# Two helices on a biotin carrier: a walk through one binding site

The target was the biotin carboxyl carrier protein of acetyl-CoA carboxylase, from Hyphomicrobiales, which carries the biotin cofactor used in the first step of fatty acid synthesis. The binder was a minibinder of 64 residues. Everything here, from the structures to the judgments of binding, was computed rather than measured.

Target: PCLSRPGRRSRGDGPRSRPGPGAAPERGKTHPGAVPSPMVGTAYLRPSPEAKAFVEVGSRVEVGDKLLLIEAMKTFNEIVAPRAGTVAAIFVEDGQPVEYGEALIVIE

Starting binder: PSDAEIIREPRRRSRELVREGDRVIDRLYAAGVSKGAVEAEAQRLNREIIREMQEFEARLRAMQ

This is the structural model for those sequences.
Amino acid sequence: PCLSRPGRRSRGDGPRSRPGPGAAPERGKTHPGAVPSPMVGTAYLRPSPEAKAFVEVGSRVEVGDKLLLIEAMKTFNEIVAPRAGTVAAIFVEDGQPVEYGEALIVIE
Amino acid sequence: PSDAEIIREPRRRSRELVREGDRVIDRLYAAGVSKGAVEAEAQRLNREIIREMQEFEARLRAMQ
Repeated sequence: PCLSRPGRRSRGDGPRSRPGPGAAPERGKTHPGAVPSPMVGTAYLRPSPEAKAFVEVGSRVEVGDKLLLIEAMKTFNEIVAPRAGTVAAIFVEDGQPVEYGEALIVIE
Repeated sequence: PSDAEIIREPRRRSRELVREGDRVIDRLYAAGVSKGAVEAEAQRLNREIIREMQEFEARLRAMQ
């Protein structure tokens, strides 16, 4: 129950990942910060159904931080940040099928 | 060639490799191979497929 940090705005669940529409990355566009899927599989944003997501829009990440999992052949592949930055967009949800090269997350 | 045409072959290849890997994994379980050994092999196949996809895409780009 006390998983949120003190002094944070964790008591509100309003949409806070909404930058201005013209600034938000779109899935159908090529983005230099896009992290593509390395193979076909199924995406998961968290290590288990009860866990918090590895990252959210607005999260600060460093090289090597876990972003999500791609499941293939009944096992999970960790997708990690290839660069430091802030998560600008997340294009996938838990259980979503993805193709090779499909943009998953944008880091800026 | 369009971006959609360029990505079609790597996507087809990725599906082929994963489907083949699934068959290998299914056969190992059916043969009674231990869960830990099958999981280790699955991880190895996943890494190998990822590397093979990088090489495949590099070859396709070199043909352009």

## The site and the first reference

The site combined a patch of strand with the loops beside it. Ala72, Thr75, Phe76 and Asn77 lay in strands. Pro38, Met39 and Val40 formed one loop region, Met73 and Lys74 another, and Glu99, Tyr100, Gly101 and Glu102 a third. It offered greasy methionines, a broad aromatic ring, a negative charge at Glu99 and a positive one at Lys74.

Two binder helices covered it. On helix one, Ile7, Pro10 and Arg11 met the target's Tyr100, Ser14 and Val18 met Val40, and Arg15 paired with Glu99. Further along, Asp22 lay on Met73 and Asp26 paired with Lys74. Helix two placed Gln43, Leu45 and Asn46 over the strand and Met73, Ile49 and Ile50 over the Met39 region, and Met53 and Glu57 beside Tyr100. This design was the first reference.

## Helix one, from Tyr100 to Met73

The first mutant had two replacements on helix one: lysine in place of Pro10 and leucine in place of Ile25. Predicted binding was essentially unchanged, so the starting design stayed the reference. Pro10 had rested against the target's Tyr100, and Lys10 did the same. Leu25 made firmer contact with the target's Met73 than Ile25 had, while binder residues Ile7 and Arg11 lost packing against Tyr100. Those gains and losses may have offset each other, though the pair cannot tell us what either replacement did alone.

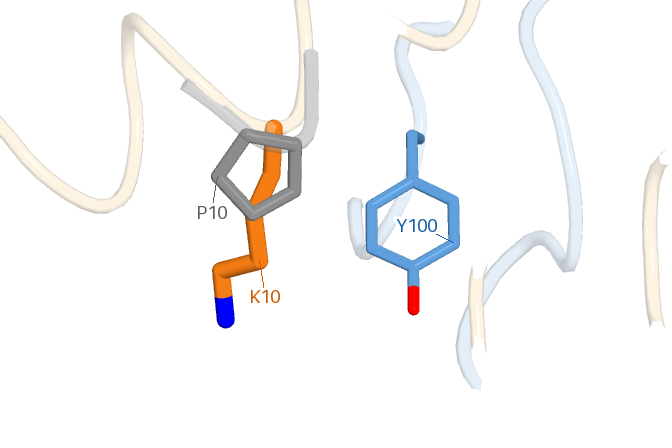
Close-up of lysine in place of the binder's Pro10, old side chain gray and new one orange, with the target's Tyr100 in blue. Throughout, dashed lines are the polar contacts of just the one model drawn; the description keeps to bonds found in a majority of the models.

Next came a single replacement, valine in place of Gly21, also on helix one. This mutant ranked far lower, and the reference did not change. Gly21 had only grazed the target's Met73. Val21 packed against it properly, and Val18 and Ile25 gained contacts nearby. Yet Ile7 lost Tyr100, Leu45 lost Met73, and Asn46 lost its hydrogen bond to the backbone of Ala72. The likely reason is size: a side chain where there had been none seems to have disturbed the fit of both helices. More contact at one spot did not mean a better interface.

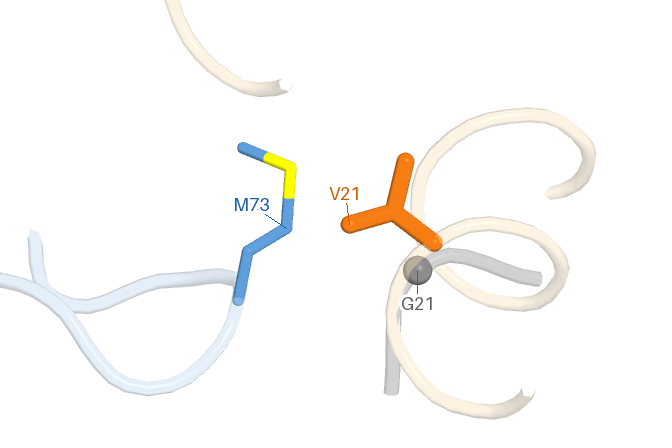
Close-up of valine in place of the binder's Gly21, with the target's Met73.

## Helix two, over the strand and Met39

We then moved to helix two, where a mutant carried lysine in place of Leu45 and lysine in place of Asn46. Its modelled interaction was stronger, and it became the new reference. Lys45 still packed on the target's Met73, as Leu45 had. Asn46 had already touched Met39, Met73 and Asn77, with hydrogen bonds to Asn77 and to the backbone of Ala72. Lys46 kept all of that and added packing on Ala72, along with hydrogen bonds to Thr75, through both its side chain and its backbone. A longer side chain with a polar end plausibly suited this mixed surface, although the two lysines arrived together and share the result.

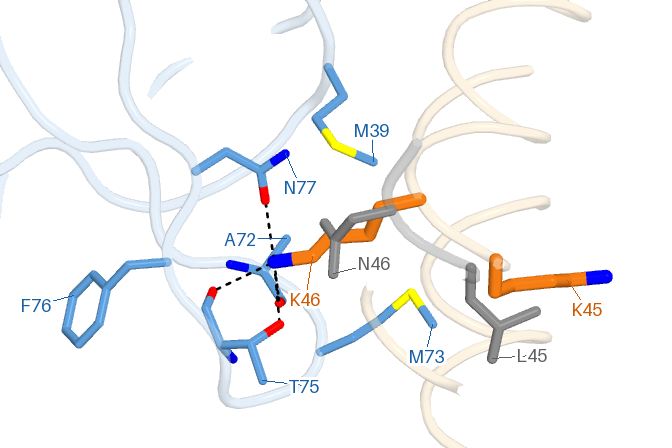
Close-up of lysines in place of the binder's Leu45 and Asn46, with the target's Met39, Ala72, Met73, Thr75, Phe76 and Asn77.

On that reference, the next mutant put alanine in place of Ile49 and leucine in place of Ile50. It was predicted to bind far worse, and the double-lysine design remained the reference. Before the change, Ile49 had packed on the target's Met39, and Ile50 on Pro38 and Met39. Afterwards the prediction could not settle on a reliable placement for the binder, so there were no new contacts to interpret. Alanine's smaller greasy surface at position 49 may have contributed, but this mutant did not separate it from the change at 50.

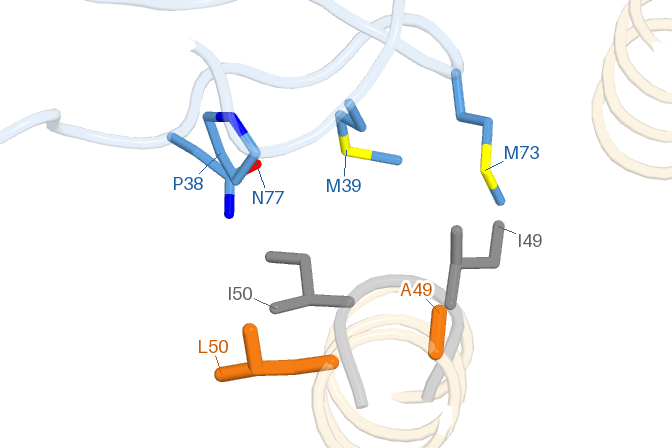
Close-up of alanine in place of the binder's Ile49 and leucine in place of Ile50, laid onto the earlier design's pose, with the target's Pro38, Met39, Met73 and Asn77.

One position was changed in the following mutant: glycine in place of Gln43. Predicted binding became much weaker, leaving the reference as it was. The side chain of Gln43 had hydrogen-bonded to the backbone of the target's Phe76. Glycine has no side chain to make that bond, and position 43 no longer held any lasting contact with the target. Ala42, next door, also lost its packing on Met73. Since nothing else was altered, the large drop belongs to this replacement.

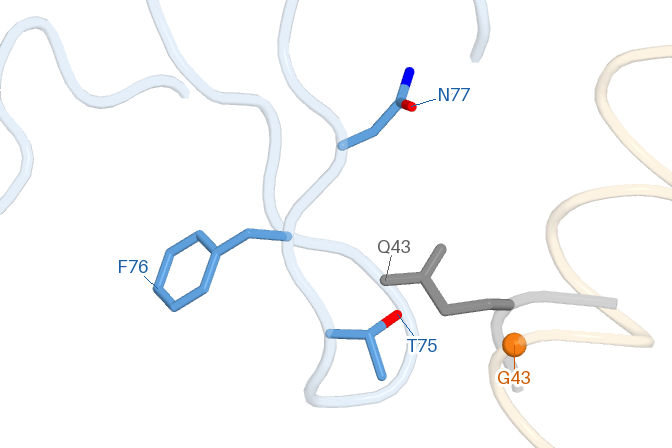
Close-up of glycine in place of the binder's Gln43, with the target's Thr75, Phe76 and Asn77.

## Charges at the rim and small residues at the strand

A mutant with methionine in place of Arg15, on helix one, and glutamine in place of Glu57, on helix two, came next. It ranked lower than the reference and was not carried forward. Arg15 had packed on the target's Val40 and formed a salt bridge with Glu99. Met15 only brushed Val40 and, being uncharged, could not form the salt bridge. Gln57 preserved both the packing and the hydrogen bond that Glu57 had made with Tyr100, while Ile7 lost its contact there. The lost charge pair is a reasonable suspect, but not an isolated cause.

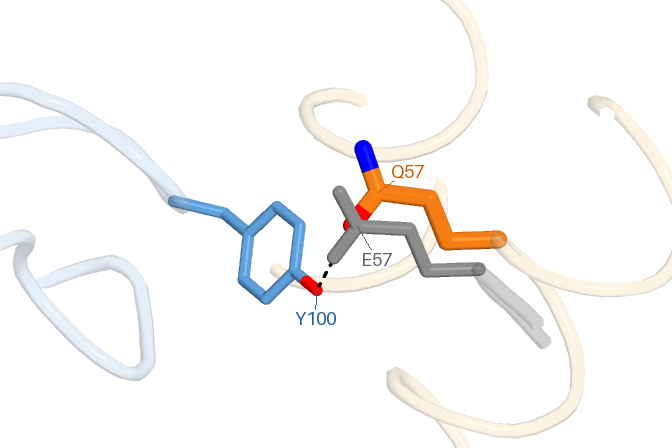
Close-up of glutamine in place of the binder's Glu57, with the target's Tyr100.

Two positions on helix two changed in the next mutant, with threonine in place of Glu39 and isoleucine in place of Ala42. The modelled interaction was far weaker, and the reference held. Glu39 had packed on the target's Thr75, whereas Thr39 kept no stable contact. Ala42 had touched Met73; Ile42 packed on Thr75 instead. Around them, Gln43 lost its hydrogen bond to the backbone of Phe76, Asp22 lost Met73, and Lys46 lost Met39. The bulk of isoleucine may have pushed neighbors out of place, though the change at position 39 could also have mattered.

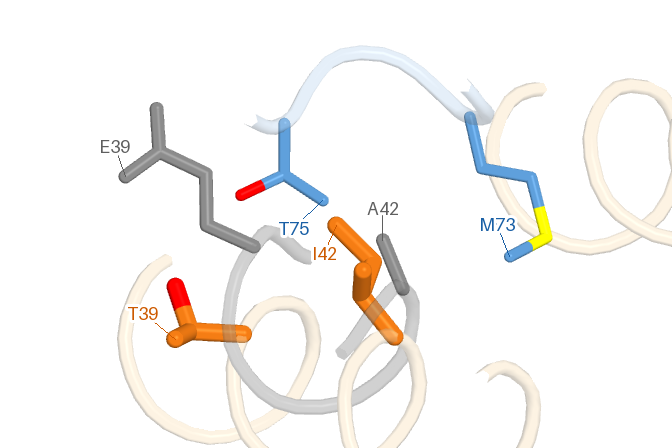
Close-up of threonine in place of the binder's Glu39 and isoleucine in place of Ala42, with the target's Met73 and Thr75.

Back on helix one, a mutant had leucine in place of Arg11 and no other change. Predicted binding fell a long way, so the reference again stood. Arg11 had packed on the target's Glu99 and Tyr100, and its side chain had hydrogen-bonded to the backbone of Tyr100. With Leu11 the binder's placement was no longer dependable. Leucine is greasy, but it has neither a charge nor a hydrogen-bonding group, which probably made it a poor substitute beside an acidic residue and an exposed backbone.

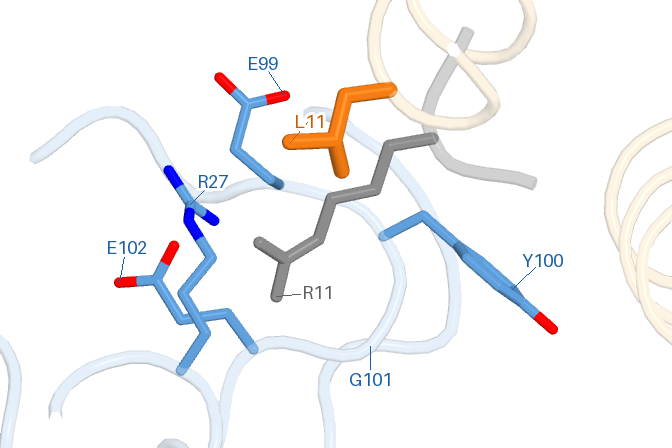
Close-up of leucine in place of the binder's Arg11, with the target's Arg27, Glu99, Tyr100, Gly101 and Glu102.

## From Met73 across to Val40

The next mutant paired glutamic acid in place of Asp22, on helix one, with glutamine in place of Lys46, on helix two. It ranked level with the reference, which was kept. Glu22 packed on the target's Met73 just as Asp22 had. Gln46 retained Met39, Met73 and the hydrogen bonds to the backbones of Ala72 and Thr75, but gave up packing on Ala72 and Asn77 and the side-chain bonds to Thr75 and Asn77. Gln46 was still long and polar, which may be why so much of the network survived.

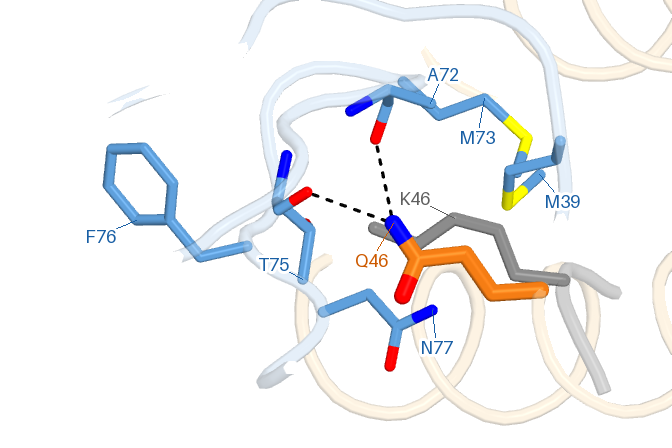
Close-up of glutamine in place of the binder's Lys46, with the target's Met39, Ala72, Met73, Thr75, Phe76 and Asn77.

Position 43 came up again, this time with asparagine in place of Gln43 as the only replacement. This mutant was predicted to bind worse, and the reference stayed. The hydrogen bond to the backbone of the target's Phe76 disappeared, leaving faint contact with Thr75 and Phe76. Asparagine carries the same amide group on a shorter side chain, so reach is the likely problem. The fall was smaller than with glycine.

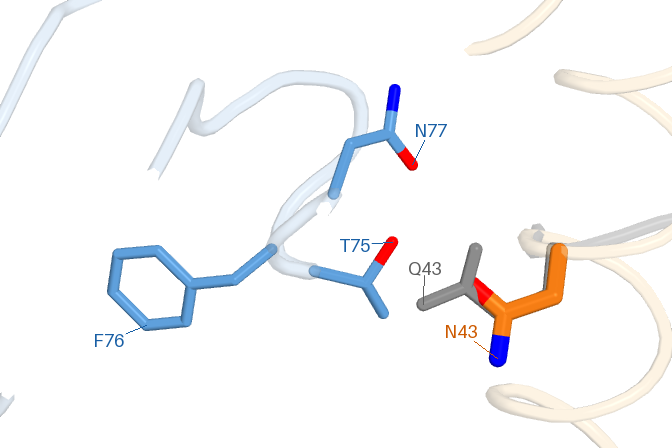
Close-up of asparagine in place of the binder's Gln43, with the target's Thr75, Phe76 and Asn77.

On helix one, another mutant combined tyrosine in place of Ser14 with methionine in place of Tyr29. It ranked far lower and was set aside. Ser14 had packed on the target's Tyr100 and hydrogen-bonded to the backbone of Val40; Tyr29 had made only slight contact with Lys74. The mutant had no trustworthy placement on the target. A large ring at position 14 may have been too bulky for a spot that had held a small serine, but the second replacement leaves that open.

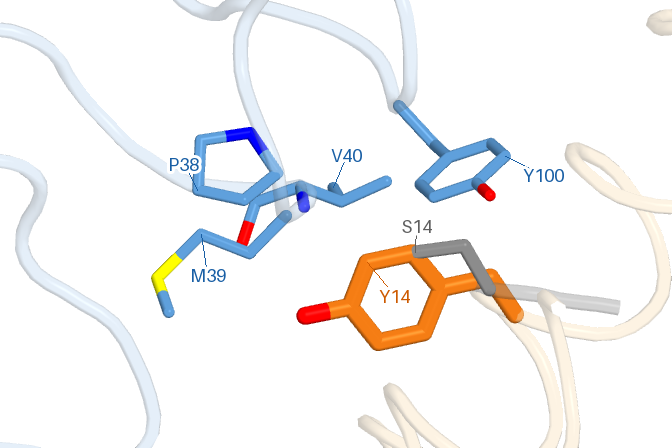
Close-up of tyrosine in place of the binder's Ser14, with the target's Pro38, Met39, Val40 and Tyr100.

The same position then received asparagine in place of Ser14, with nothing else altered. The predicted binding was stronger, and this mutant became the reference. Asn14 kept the hydrogen bond to the backbone of the target's Val40 and the packing on Tyr100, and it added contact with Met39. Gln43 also gained a hydrogen bond to Asn77, while Ile7 lost Tyr100. A modest increase in size, with polarity retained, fits the improvement.

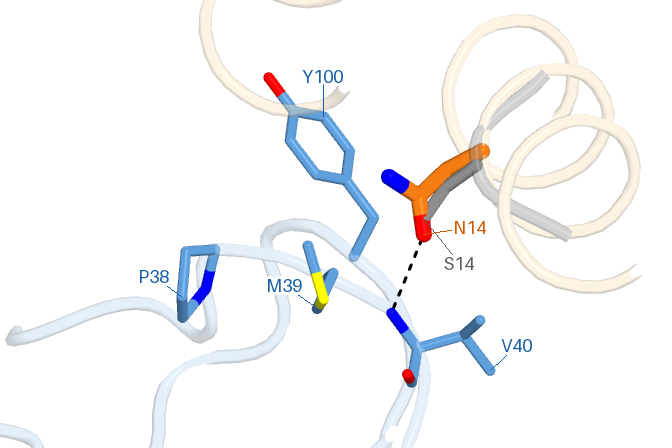
Close-up of asparagine in place of the binder's Ser14, with the target's Pro38, Met39, Val40 and Tyr100.

## Both helices, from Tyr100 back to Met39

Starting from the Asn14 design, a mutant took leucine in place of Pro10, on helix one, and glutamic acid in place of Lys45, on helix two. It ranked higher and replaced the reference. Leu10 packed on the target's Tyr100, as Pro10 had, and Glu45 stayed against Met73, as Lys45 had. Glu57 lost its packing on Tyr100 but not its hydrogen bond. The contacts barely changed, so they do not explain the gain, nor do they show which replacement brought it.

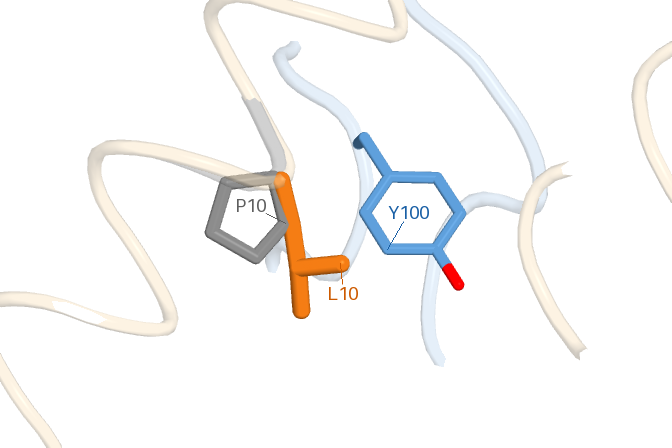
Close-up of leucine in place of the binder's Pro10, with the target's Tyr100.

The following mutant had arginine in place of Asn14 and leucine in place of Met53. Its predicted binding was far weaker, and the reference was retained. Asn14 had served Met39, Tyr100 and the backbone of Val40 on the target, and Met53 had packed on Tyr100. No confident arrangement emerged to replace those contacts. Arginine's size and charge may have been unwelcome at position 14, but the change at 53 was not tested separately.

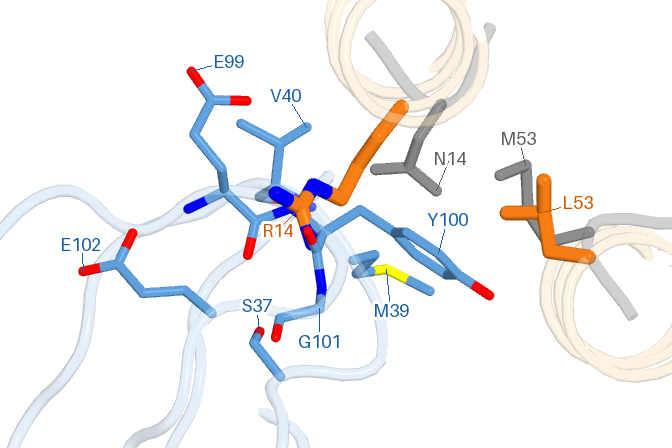
Close-up of arginine in place of the binder's Asn14 and leucine in place of Met53, laid onto the earlier design's pose, with the target's Ser37, Met39, Val40, Glu99, Tyr100, Gly101 and Glu102.

Tyrosine in place of Asn14 was then joined by threonine in place of Lys46. The modelled interaction was much weaker, and the reference did not move. Once more the binder could not be placed reliably, so the contacts of Asn14 and the wide network of Lys46 had no readable successors. Threonine is much shorter than lysine and could hardly span the same surface, yet the tyrosine may have done as much harm.

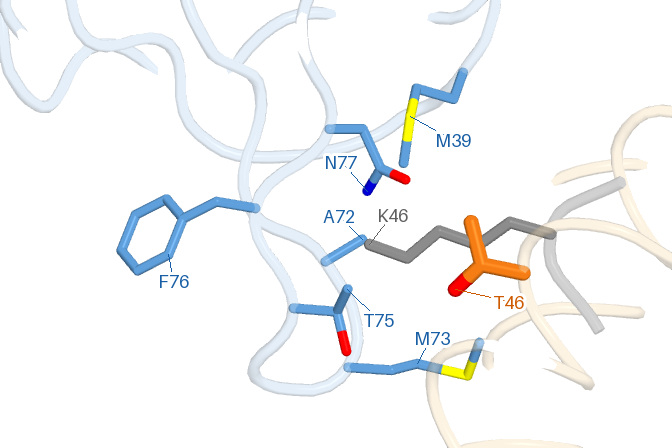
Close-up of threonine in place of the binder's Lys46, with the target's Met39, Ala72, Met73, Thr75, Phe76 and Asn77.

Another mutant put proline in place of Asp22, on helix one, and leucine in place of Glu45, on helix two. It was predicted to bind far worse, and the reference persisted. Pro22 packed on the target's Met73 and Lys74, but Leu45 hardly met Met73, and Ile25 and Ala42 lost that residue too. Glu39 lost Thr75. Proline commonly disrupts helices, which may explain the spread of losses, though both replacements were present.

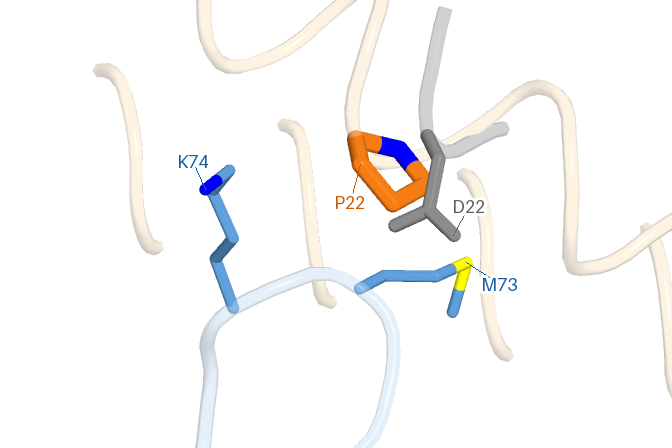
Close-up of proline in place of the binder's Asp22, with the target's Met73 and Lys74.

Finally for this region, alanine in place of Ile50 was tried by itself. Predicted binding was about the same, so the reference was not replaced. Ile50 had packed on the target's Pro38 and Met39; Ala50 kept no steady contact. Val18 lost Met39, Ala42 lost Met73, and Glu57 lost its hydrogen bond to Tyr100. Those losses would suggest a decline, and the contacts do not explain why none was predicted.

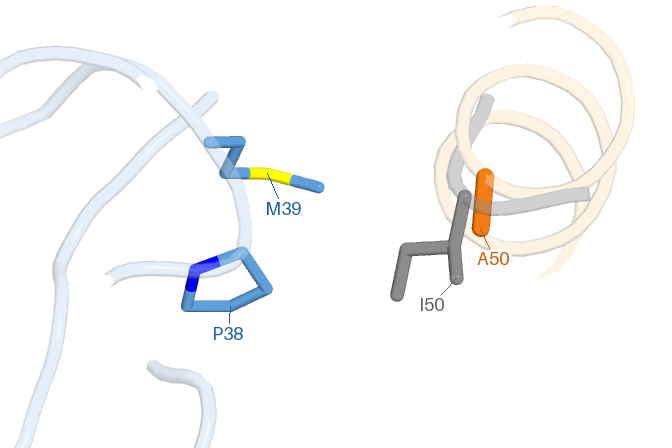
Close-up of alanine in place of the binder's Ile50, with the target's Pro38 and Met39.

## The design that stood at the end

The best design overall was the one with Leu10, Asn14, Glu45 and Lys46. It ranked far above the starting design, and its predicted interface was confident. Whether it binds in reality is unknown.

Final binder: PSDAEIIRELRRRNRELVREGDRVIDRLYAAGVSKGAVEAEAQREKREIIREMQEFEARLRAMQ

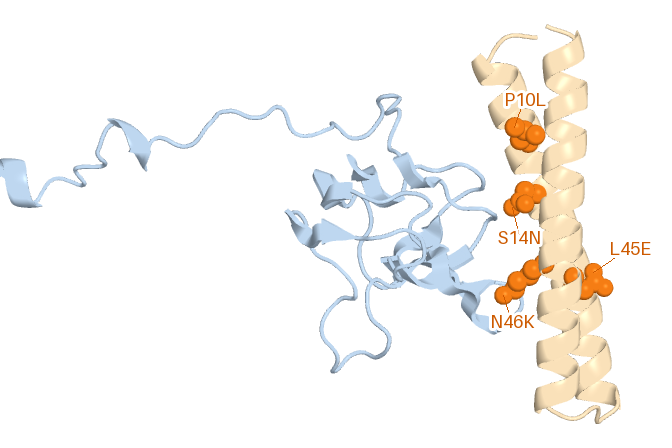
The whole final complex, target pale blue and binder pale orange, with the side chains that differ from the start as orange spheres.

## What this target wants from a binder

The predictions favored two helices whose polar side chains reached the target's backbone while greasy ones covered its methionines and Tyr100. The clearest evidence came from single replacements. Position 43 favored glutamine, long enough to reach the backbone of Phe76; asparagine was worse and glycine far worse. Position 11 favored arginine beside Glu99 and Tyr100, and leucine was a poor exchange. Position 14 favored asparagine over serine, while the mutants with tyrosine or arginine there all ranked far lower, always with a second change present. Position 21 favored glycine.

Other lessons are softer. Position 46 seemed to suit a long polar side chain, lysine or perhaps glutamine, across Met39, Met73 and the strand. Arg15 appeared worth keeping for its salt bridge with Glu99. Position 45 accepted either charge against Met73, and position 10 tolerated several side chains against Tyr100, with leucine in the best design. Ile50 could become alanine at little predicted cost, so the poor result when positions 49 and 50 changed together points toward keeping Ile49, without proving it.

What the predictions disfavored was extra bulk at Gly21, loss of the polar contacts at 11 and 43, and, more tentatively, large residues at 14 or 42 and proline at 22. A new contact was worth having only when the rest of the interface stayed in place.